User: The target is a bacterial nucleotidyltransferase: MSIDMERLAEICRRYQVRELALFGSVLRDDFSADSDVDVLVEFEPEAFVGLVHLGHLQEDLERVVGRRVDLVPKRGLKLFVRDTVLAEAEVIYAVSH

The starting antibody Fv, numbered sequentially along each chain, is: VH: DVQLQESGPSLVKPSQTLSLTCSVTGDSIEYGAWSWIRKFPGNRLEYMGFVNIEGQAAYNPSLKSRISITRDTSKNQYYLDLNSVTTEDTATYYCANLTQGYWGQGTLVTVSA VL: DIVLTQSPATLSVTPGNSVSLSCRASQSVDKHLHWYQQKSHESPRLLIKYASSLYSGIPSRFSGSGSGTDFTLSINSVETEDFGMYFCQQSTERLRTFGGGTKLEIK

Modelled complex:
């Protein structure tokens, strides 16, 4: 899977993304041609994030990734899985970079 | 290259409304968050508020009843209105996109009778 | 409000020597702490973003460290163009706040 990182960064800036990370099967050997790409997102505080904002970001990410994206806000992770997901996640965009 | 430029009056009388424009070139204000910051005499910086991708604004609580930040994406401009000014509002006003590190050059506004 | 306290208020240094500037937050800001330089009659210039990431075009003699509540900006071998005001700023929440500043001046 090849991602245009310059275009990814442009999309992240447009949607006020602070950090974007891959997690789940895309990082494992059981990732298949039919698998969704699980993406964890954290937004800047100025983002008033609703379903429309998330949906537009998801659509633009799918165009860059070339696959279906399952976009998950970091605050939407259940408490019991949060530490595990955050520990294994691979950051692909951060405003700190 | 991205450039932000403040414009508006340099002198405003007490009780009037201070209105400033930020003109942006090299980037679109449709995306991201665009802020106003002011620097008082004595070098204290105060964050005033922002307008975001949805056209929503949020403000420093100390200014909430007096401040409005709006935008016009067709002109690629955003605006500050500060009502009922006093001499304590004398400051250099900056427009900025803090996430990207973009700042205007600043405009000194003096509030004086 | 998250209060950022900078120390010292004024720091006198001979060019060529190194200095460290402190910023302390009233509550954790994680790594969402940024450093600016501002010279007379200029706009603030972003130096360090997210505690330790050098902003594009900034000389490598500038570096930042810290997390949570205690942050440091270091300038290795101060040059004459480095004199001016230095501010920290947090971005943890919608209400950004700035420190009171440190004036770096020639000794």
């Amino acid at each position: 899977m090849s991602i245009d990182m310059e275009r990814l960064a442009e999309i992240c800036r447009r949607y006020q993304v602070r950090e974007l990370a891959l997690f789940g099967s895309v990082l494992r050997d059981d990732f298949s041609a039919d698998s969704d790409v699980d993406v964890l997102v954290e937004f800047e505080p100025e983002a008033f994030v609703g379903l429309v904002h998330l949906g537009h970001l998801q659509e633009d990410l799918e165009r860059v990734v070339g696959r279906r994206v399952d976009l998950v806000p970091k605050r939407g992770l259940k408490l019991f899985v949060r530490d595990t997901v955050l520990a294994e996640a691979e950051v692909i965009y951060a405003v700190s970079h | 290259d991205v450039q932000l430029q403040e414009s508006g009056p340099s002198l405003v009388k007490p009780s009037q409304t201070l209105s400033l424009t930020c003109s942006v070139t090299g980037d679109s204000i449709e995306y991201g968050a665009w802020s106003w910051i002011r620097k008082f005499p004595g070098n204290r910086l105060e964050y005033m508020g922002f307008v975001n991708i949805e056209g929503q604004a949020a403000y420093n609580p100390s200014l909430k009843s007096r401040i409005s930040i709006t935008r016009d994406t067709s002109k690629n401009q955003y605006y500050l209105d500060l009502n009922s000014v006093t001499t304590e509002d004398t400051a250099t006003y900056y427009c900025a996109n803090l996430t990207q590190g973009y700042w205007g050059q600043g405009t000194l506004v003096t509030v004086s009778a | 409000d998250i209060v950022l306290t900078q120390s010292p208020a004024t720091l006198s240094v001979t060019p060529g020597n190194s200095v460290s500037l402190s910023c302390r937050a009233s509550q954790s800001v994680d790594k969402h702490l940024h450093w600016y330089q501002q010279k007379s009659h200029e706009s603030p210039r972003l130096l360090i973003k997210y505690a330790s990431s050098l902003y594009s075009g900034i000389p490598s003699r500038f570096s930042g460290s810290g997390s949570g509540t205690d942050f440091t900006l270091s300038i290795n071998s101060v040059e004459t163009e480095d004199f001016g005001m230095y501010f920290c700023q947090q971005s943890t929440e919608r209400l950004r706040t700035f420190g009171g500043g440190t004036k770096l001046e020639i000794k």

All structures and binding outcomes here are computed predictions, with no experiment behind them.

What does heavy A33S/light H32Y do to the interaction? Heavy Ala33 rests on target Glu46, and light His32 packs against and hydrogen-bonds to target Arg18.

Advisor: It is predicted to tighten it, so this variant becomes the incumbent. Ser33 and Tyr32 keep the packing, but the hydrogen bond to Arg18 goes, as does one from light Tyr50 to target Glu44. Tyrosine's broad ring may suit arginine's flat guanidinium group, though the contacts do not explain the gain or show which substitution supplies it.

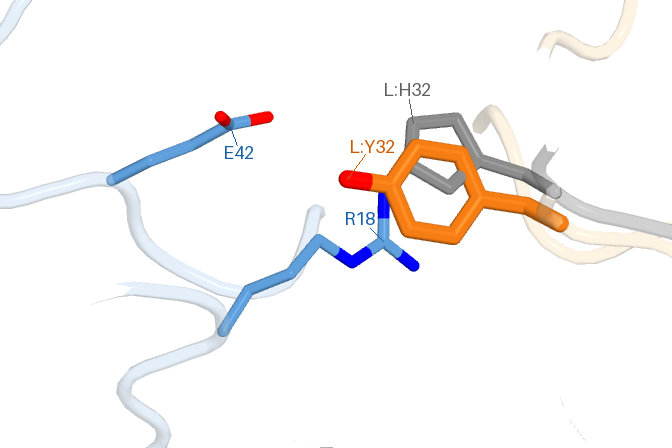
Light H32Y beside target Arg18 and Glu42, with the old side chain gray, the new one orange and the target's residues blue. In every panel, a dashed line is a polar contact in that particular model; the text goes by what most predictions agree on, which may be fewer bonds.

User: Would light K49L/S91I raise or lower binding? Framework Lys49 grazes target Val95, and the backbone of Ser91 in CDR-L3 hydrogen-bonds to target Arg18.

Advisor: Lower it, by prediction. Leu49 meets target Ser96, and Ile91 adds packing on Arg18 while keeping the backbone bond. Heavy Thr99 gains contacts, and light Tyr50 trades target Ser96 for Arg18. The extra hydrophobic bulk may fit this polar region poorly.

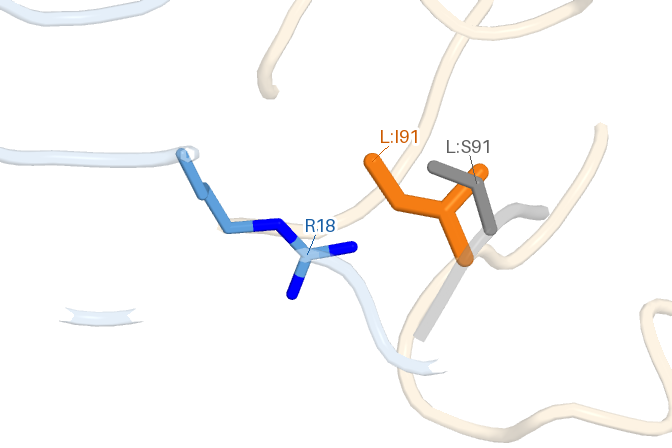
Light S91I beside target Arg18.

User: Where does heavy F50R/light S53D land relative to the incumbent? Heavy Phe50 lies against target Glu46 and Phe48, while light Ser53 hydrogen-bonds to the backbone of target Ser96.

Advisor: Far below it, with no reliable binding pose predicted. Arginine could disrupt the aromatic packing, or aspartate could be a poor partner for the backbone; the pair leaves the cause open.

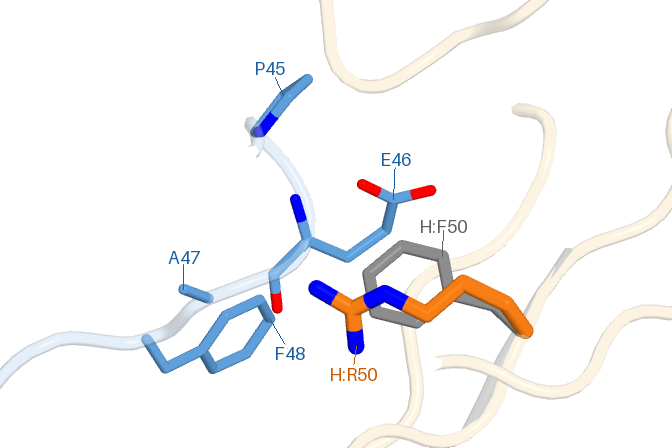
Heavy F50R laid onto the earlier design's pose, with target Pro45, Glu46, Ala47 and Phe48.

User: Does heavy I53M make the binder stick better? Ile53 in CDR-H2 only brushes target Arg14, Gln16 and His53.

Advisor: No, predicted binding stays roughly where it was, and Ile53 remains. Methionine packs against all three plus target Tyr15, but ordering its flexible side chain may cost about what that contact earns.

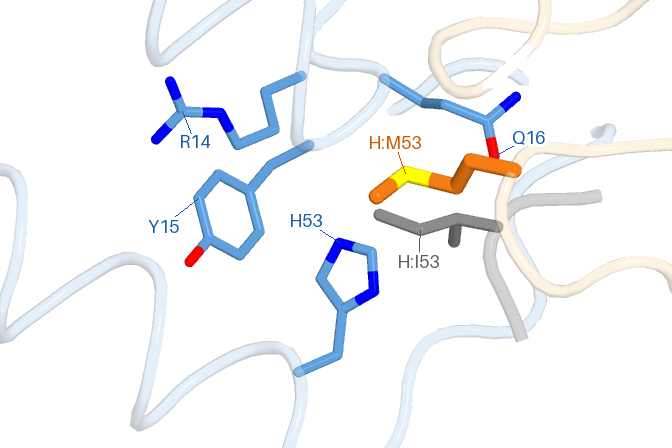
Heavy I53M among target Arg14, Tyr15, Gln16 and His53.

User: In which direction does light Y32F/S91L push binding? Tyr32 packs on target Arg18, which Ser91 binds through its backbone.

Advisor: Downward, in the prediction. Both contacts survive, so they offer no explanation. A bulky hydrophobe at light 91 again accompanies a decline, but losing the tyrosine hydroxyl could also matter.

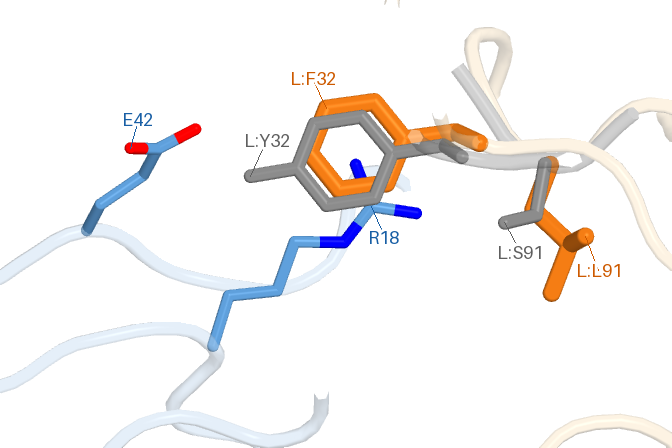
Light Y32F/S91L beside target Arg18 and Glu42.

User: What does light R94Y do to the interaction? Arg94 in CDR-L3 hydrogen-bonds to the backbone of target Pro45 and packs on Pro45 and Phe48.

Advisor: Nothing notable; the modelled interaction holds and the incumbent stays. Tyr94 lies against target Glu46 instead, and heavy Ile53 picks up target Tyr15. The new packing may offset what arginine provided.

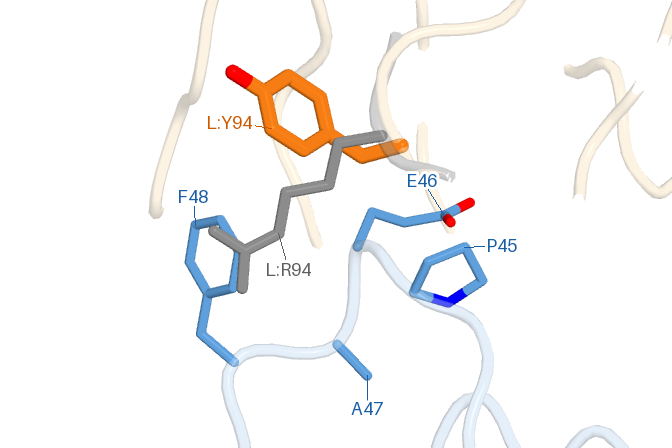
Light R94Y beside target Pro45, Glu46, Ala47 and Phe48.

User: Would heavy F50Y/light S53H raise or lower binding? Heavy Phe50 touches target Glu46 and Phe48, and light Ser53 bonds to the target's Ser96 backbone.

Advisor: The predictions say lower. Heavy Tyr50 keeps its packing on Glu46 and hydrogen-bonds to that residue's backbone, but both it and light Arg94 lose Phe48. Light His53 finds no lasting partner. The new bond probably cannot repay these losses.

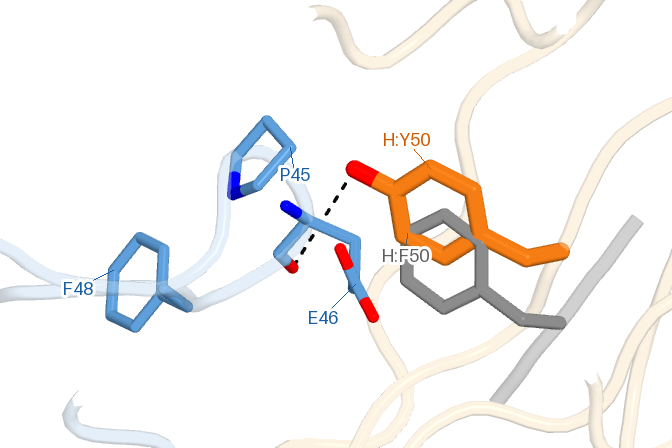
Heavy F50Y beside target Pro45, Glu46 and Phe48.

User: Where does light S53T land, given that Ser53 in CDR-L2 hydrogen-bonds to the backbone of target Ser96?

Advisor: On par with the incumbent in the predictions, so serine stays. Threonine makes the same bond, presumably because it also offers a hydroxyl on a short side chain.

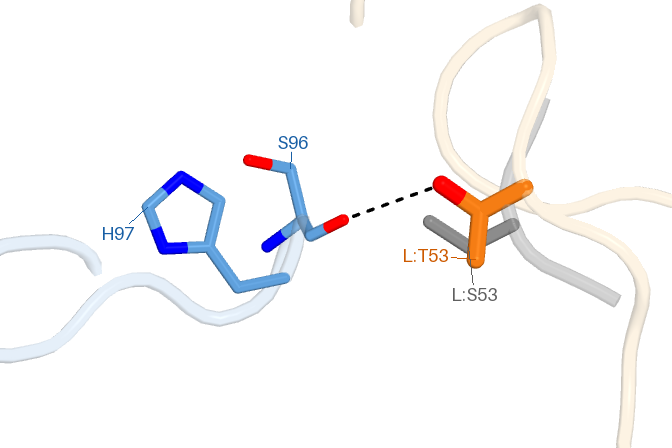
Light S53T beside target Ser96 and His97.

User: Does heavy E54N improve binding? Glu54 in CDR-H2 makes only glancing contact with target His53.

Advisor: Yes, predicted binding improves, making this the incumbent. Asn54 has no persistent target contact, but heavy Asn52 gains a hydrogen bond to target Gln16 and packing on Phe48, and light Lys31 bonds to target Ser96. The effect looks indirect: a shorter, neutral residue may let the loop settle better against a target carrying several nearby glutamates.

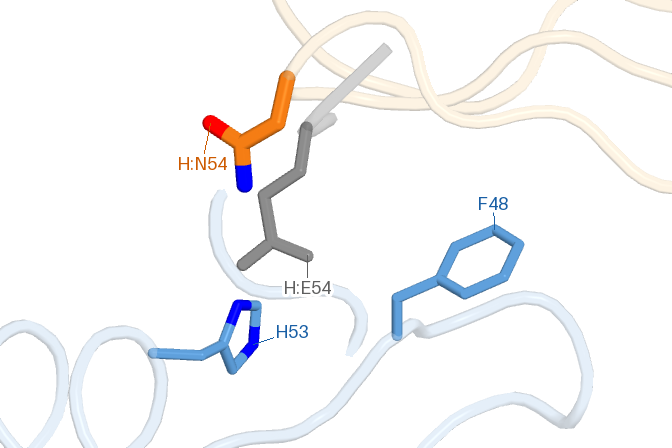
Heavy E54N with target Phe48 and His53.

User: Which way does heavy F50Y/light R94M push binding? Heavy Phe50 packs on target Glu46 and Phe48. Light Arg94 now touches those two and Pro45, and hydrogen-bonds to the target backbone at Pro45 and Ala47.

Advisor: The predicted push is downward. Heavy Tyr50 touches only Glu46, and Met94 packs on Pro45 and Glu46 without hydrogen bonds. Heavy Ile53 gains target Gln16, but both substituted positions and heavy Asn52 lose Phe48. Uncovering that ring is a plausible cost shared by both F50Y variants, though neither isolates the substitution.

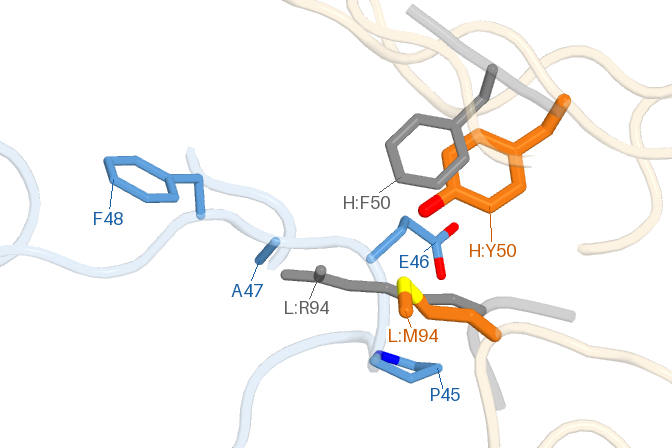
Light R94M and heavy F50Y with target Pro45, Glu46, Ala47 and Phe48.

User: What does heavy G32L/light Y32D do to the interaction? Heavy Gly32 in CDR-H1 skims target Gln16, and light Tyr32 rests on target Arg18.

Advisor: It is predicted to loosen it, and the pose shifts. Asp32 forms a salt bridge with Arg18 but sits near the like charge of target Glu42, while Leu32 holds no contact. Some packing appears elsewhere, yet heavy Tyr31 loses target Arg14, and heavy Asn52 loses Gln16 and Phe48. Charge repulsion, the lost ring or leucine's bulk could each contribute.

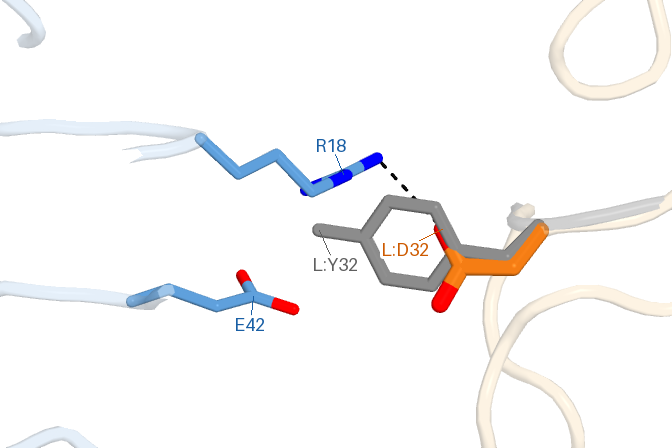
Light Y32D with target Arg18 and Glu42, the old binder laid onto the new pose.

User: Would light Y32G alone raise or lower binding? It replaces the CDR-L1 tyrosine lying against target Arg18.

Advisor: Lower it, according to the model. Glycine loses that contact, and hydrogen bonds from light Lys31 to target Ser96 and from light Arg94 to the target's Ala47 backbone also vanish. This single substitution suggests that the ring both covers Arg18 and steadies the neighbouring loops.

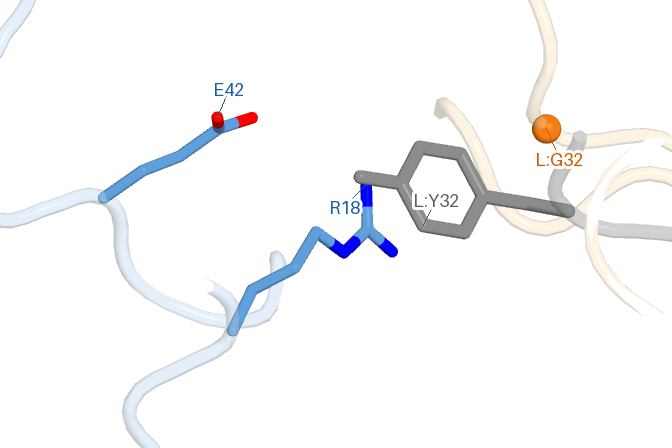
Light Y32G with target Arg18 and Glu42.

User: Where does heavy Q56E/T99R land? Gln56 packs on target Phe48, and Thr99 in CDR-H3 just reaches target Glu46.

Advisor: Above the incumbent in the predictions, so it takes over. Glu56 still packs on Phe48. Arg99 forms a salt bridge with target Glu44 and hydrogen-bonds to target Tyr93 and the backbones of Cys12 and Val17. Light Tyr32 gains a bond to target Glu42, while light Arg94 loses its bond to Ala47. Arginine's reach and multiple donors make it the likelier source of the gain, although it is not tested alone.

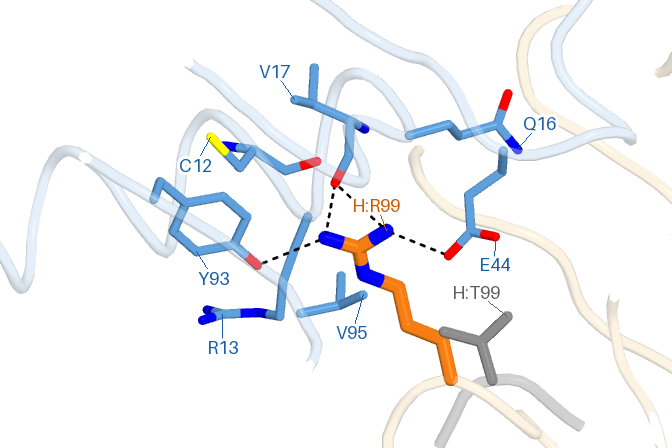
Heavy T99R among target Cys12, Arg13, Gln16, Val17, Glu44, Tyr93 and Val95.

User: Does heavy R99D/light E93L make the binder stick better? Heavy Arg99 engages target Cys12, Val17, Glu44 and Tyr93, whereas light Glu93 grazes target Pro45.

Advisor: No, predicted binding is far worse, and no dependable pose emerges. Aspartate cannot replace arginine's hydrogen-bond donors and would bring negative charge toward Glu44. That seems the main problem, though Leu93 may contribute.

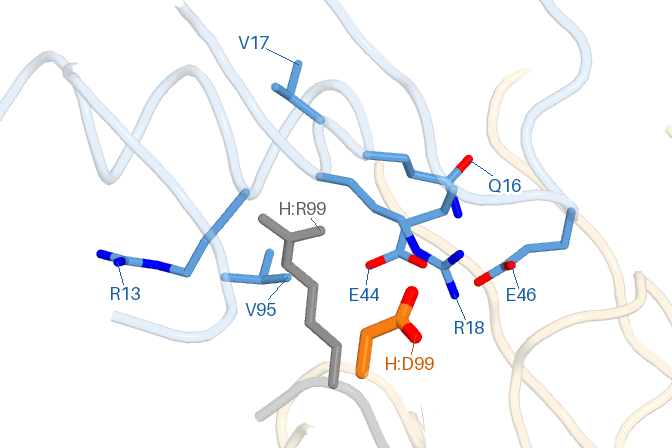
Heavy R99D with target Arg13, Gln16, Val17, Arg18, Glu44, Glu46 and Val95.

User: In which direction does light E93D push binding? Glu93 in CDR-L3 has just that faint contact with target Pro45.

Advisor: Nowhere; predicted binding stays put and Glu93 is kept. Aspartate also only brushes Pro45, so shortening this peripheral acid probably changes little.

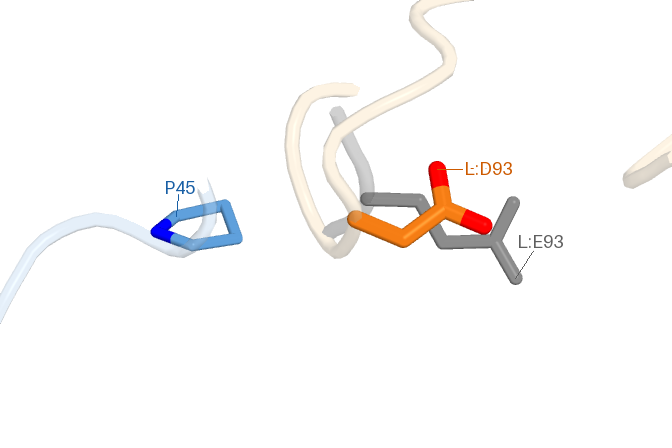
Light E93D beside target Pro45.

User: What does heavy E56S/light R96I do to the interaction? Heavy Glu56 packs on target Phe48. Light Arg96 forms a salt bridge with target Glu46 while sitting near the like-charged target Arg18.

Advisor: It loosens it greatly in the prediction, leaving the pose uncertain. Isoleucine would relieve the repulsion but forfeit the salt bridge, and serine offers Phe48 less surface. Either loss, or both, could be responsible.

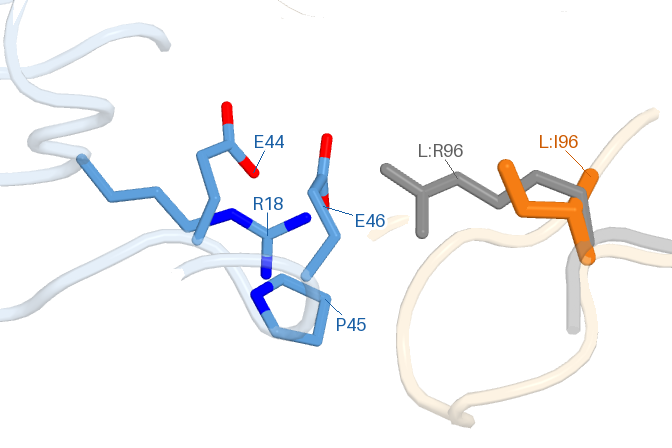
Light R96I laid onto the earlier design's pose, with target Arg18, Glu44, Pro45 and Glu46.

User: Would heavy F50V/R99V raise or lower binding? In the incumbent, Phe50 packs on target Glu46, and Arg99 bonds to target Cys12, Val17, Glu44 and Tyr93.

Advisor: It is expected to lower it sharply, with no trustworthy pose. Valine supplies neither the ring's surface nor arginine's polar network. Earlier designs dock with Thr99, however, so the absence of arginine may not be the whole explanation.

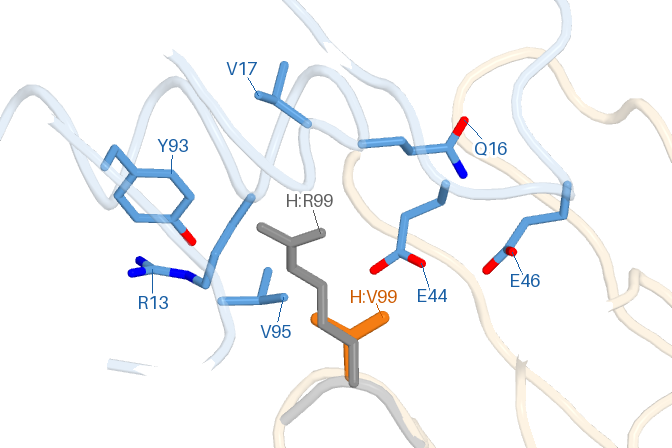
Heavy R99V laid onto the earlier design's pose, with target Arg13, Gln16, Val17, Glu44, Glu46, Tyr93 and Val95.

User: Where does light L95W land? Leu95 in CDR-L3 has no consistent contact with the target.

Advisor: Above the incumbent by prediction, and it is carried forward. Trp95 also stays clear of the target, but light Arg96 gains a salt bridge with target Glu44. Light Tyr32 loses its bond to target Glu42, and light Arg94 its bond to the Pro45 backbone. The larger ring may reposition the loop to Arg96's advantage.

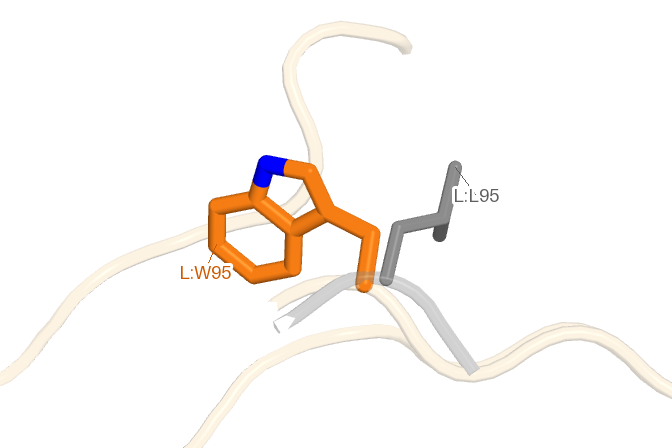
Light L95W, with no target residue close enough to be drawn.

User: Which design is best overall, and what does this target want from a binder?

Advisor: The best carries heavy A33S/E54N/Q56E/T99R and light H32Y/L95W. It has a confidently modelled interface and is predicted to bind far better than the start: VH: DVQLQESGPSLVKPSQTLSLTCSVTGDSIEYGSWSWIRKFPGNRLEYMGFVNINGEAAYNPSLKSRISITRDTSKNQYYLDLNSVTTEDTATYYCANLRQGYWGQGTLVTVSA VL: DIVLTQSPATLSVTPGNSVSLSCRASQSVDKYLHWYQQKSHESPRLLIKYASSLYSGIPSRFSGSGSGTDFTLSINSVETEDFGMYFCQQSTERWRTFGGGTKLEIK

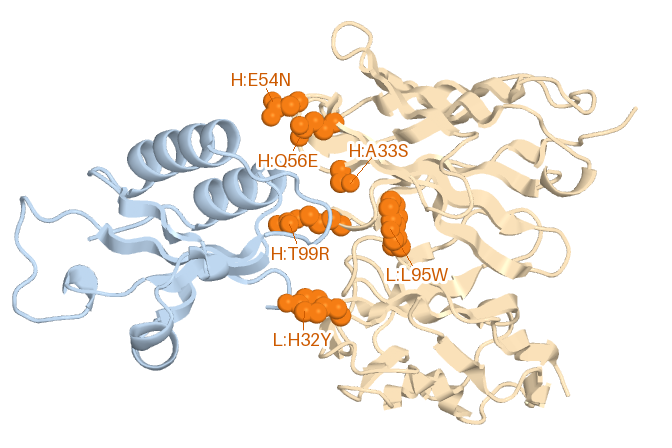
The whole final complex, with the target pale blue, the binder pale orange and side chains that differ from the start as orange spheres.

The predictions favor positive charge facing the target's acidic loop. Heavy Arg99 pairs with Glu44 and bonds to nearby backbone, while light Arg96 pairs with both Glu44 and Glu46. Every variant removing either arginine fares far worse, though always alongside a second substitution.

They also favor covering target Phe48, using heavy Phe50, Asn52 and Glu56 and light Arg94, where tyrosine is tolerated. Target Arg18 is best met by tyrosine at light 32 and a small serine at light 91. At the edges, heavy Asp27 pairs with target Arg13, heavy Tyr31 packs on Arg14, and light Tyr50 covers Val95 and Ser96. Serine and threonine serve about equally at light 53. Residues without direct contact matter too, with asparagine preferred at heavy 54 and tryptophan at light 95.

The predictions argue against stripping the ring from light 32 and, less firmly because the substitutions come in pairs, against bulky hydrophobes at light 91, replacing heavy Phe50, or an acid at heavy 99. An added contact is not enough in itself: the favored designs supply complementary charge while keeping Phe48 and Arg18 covered.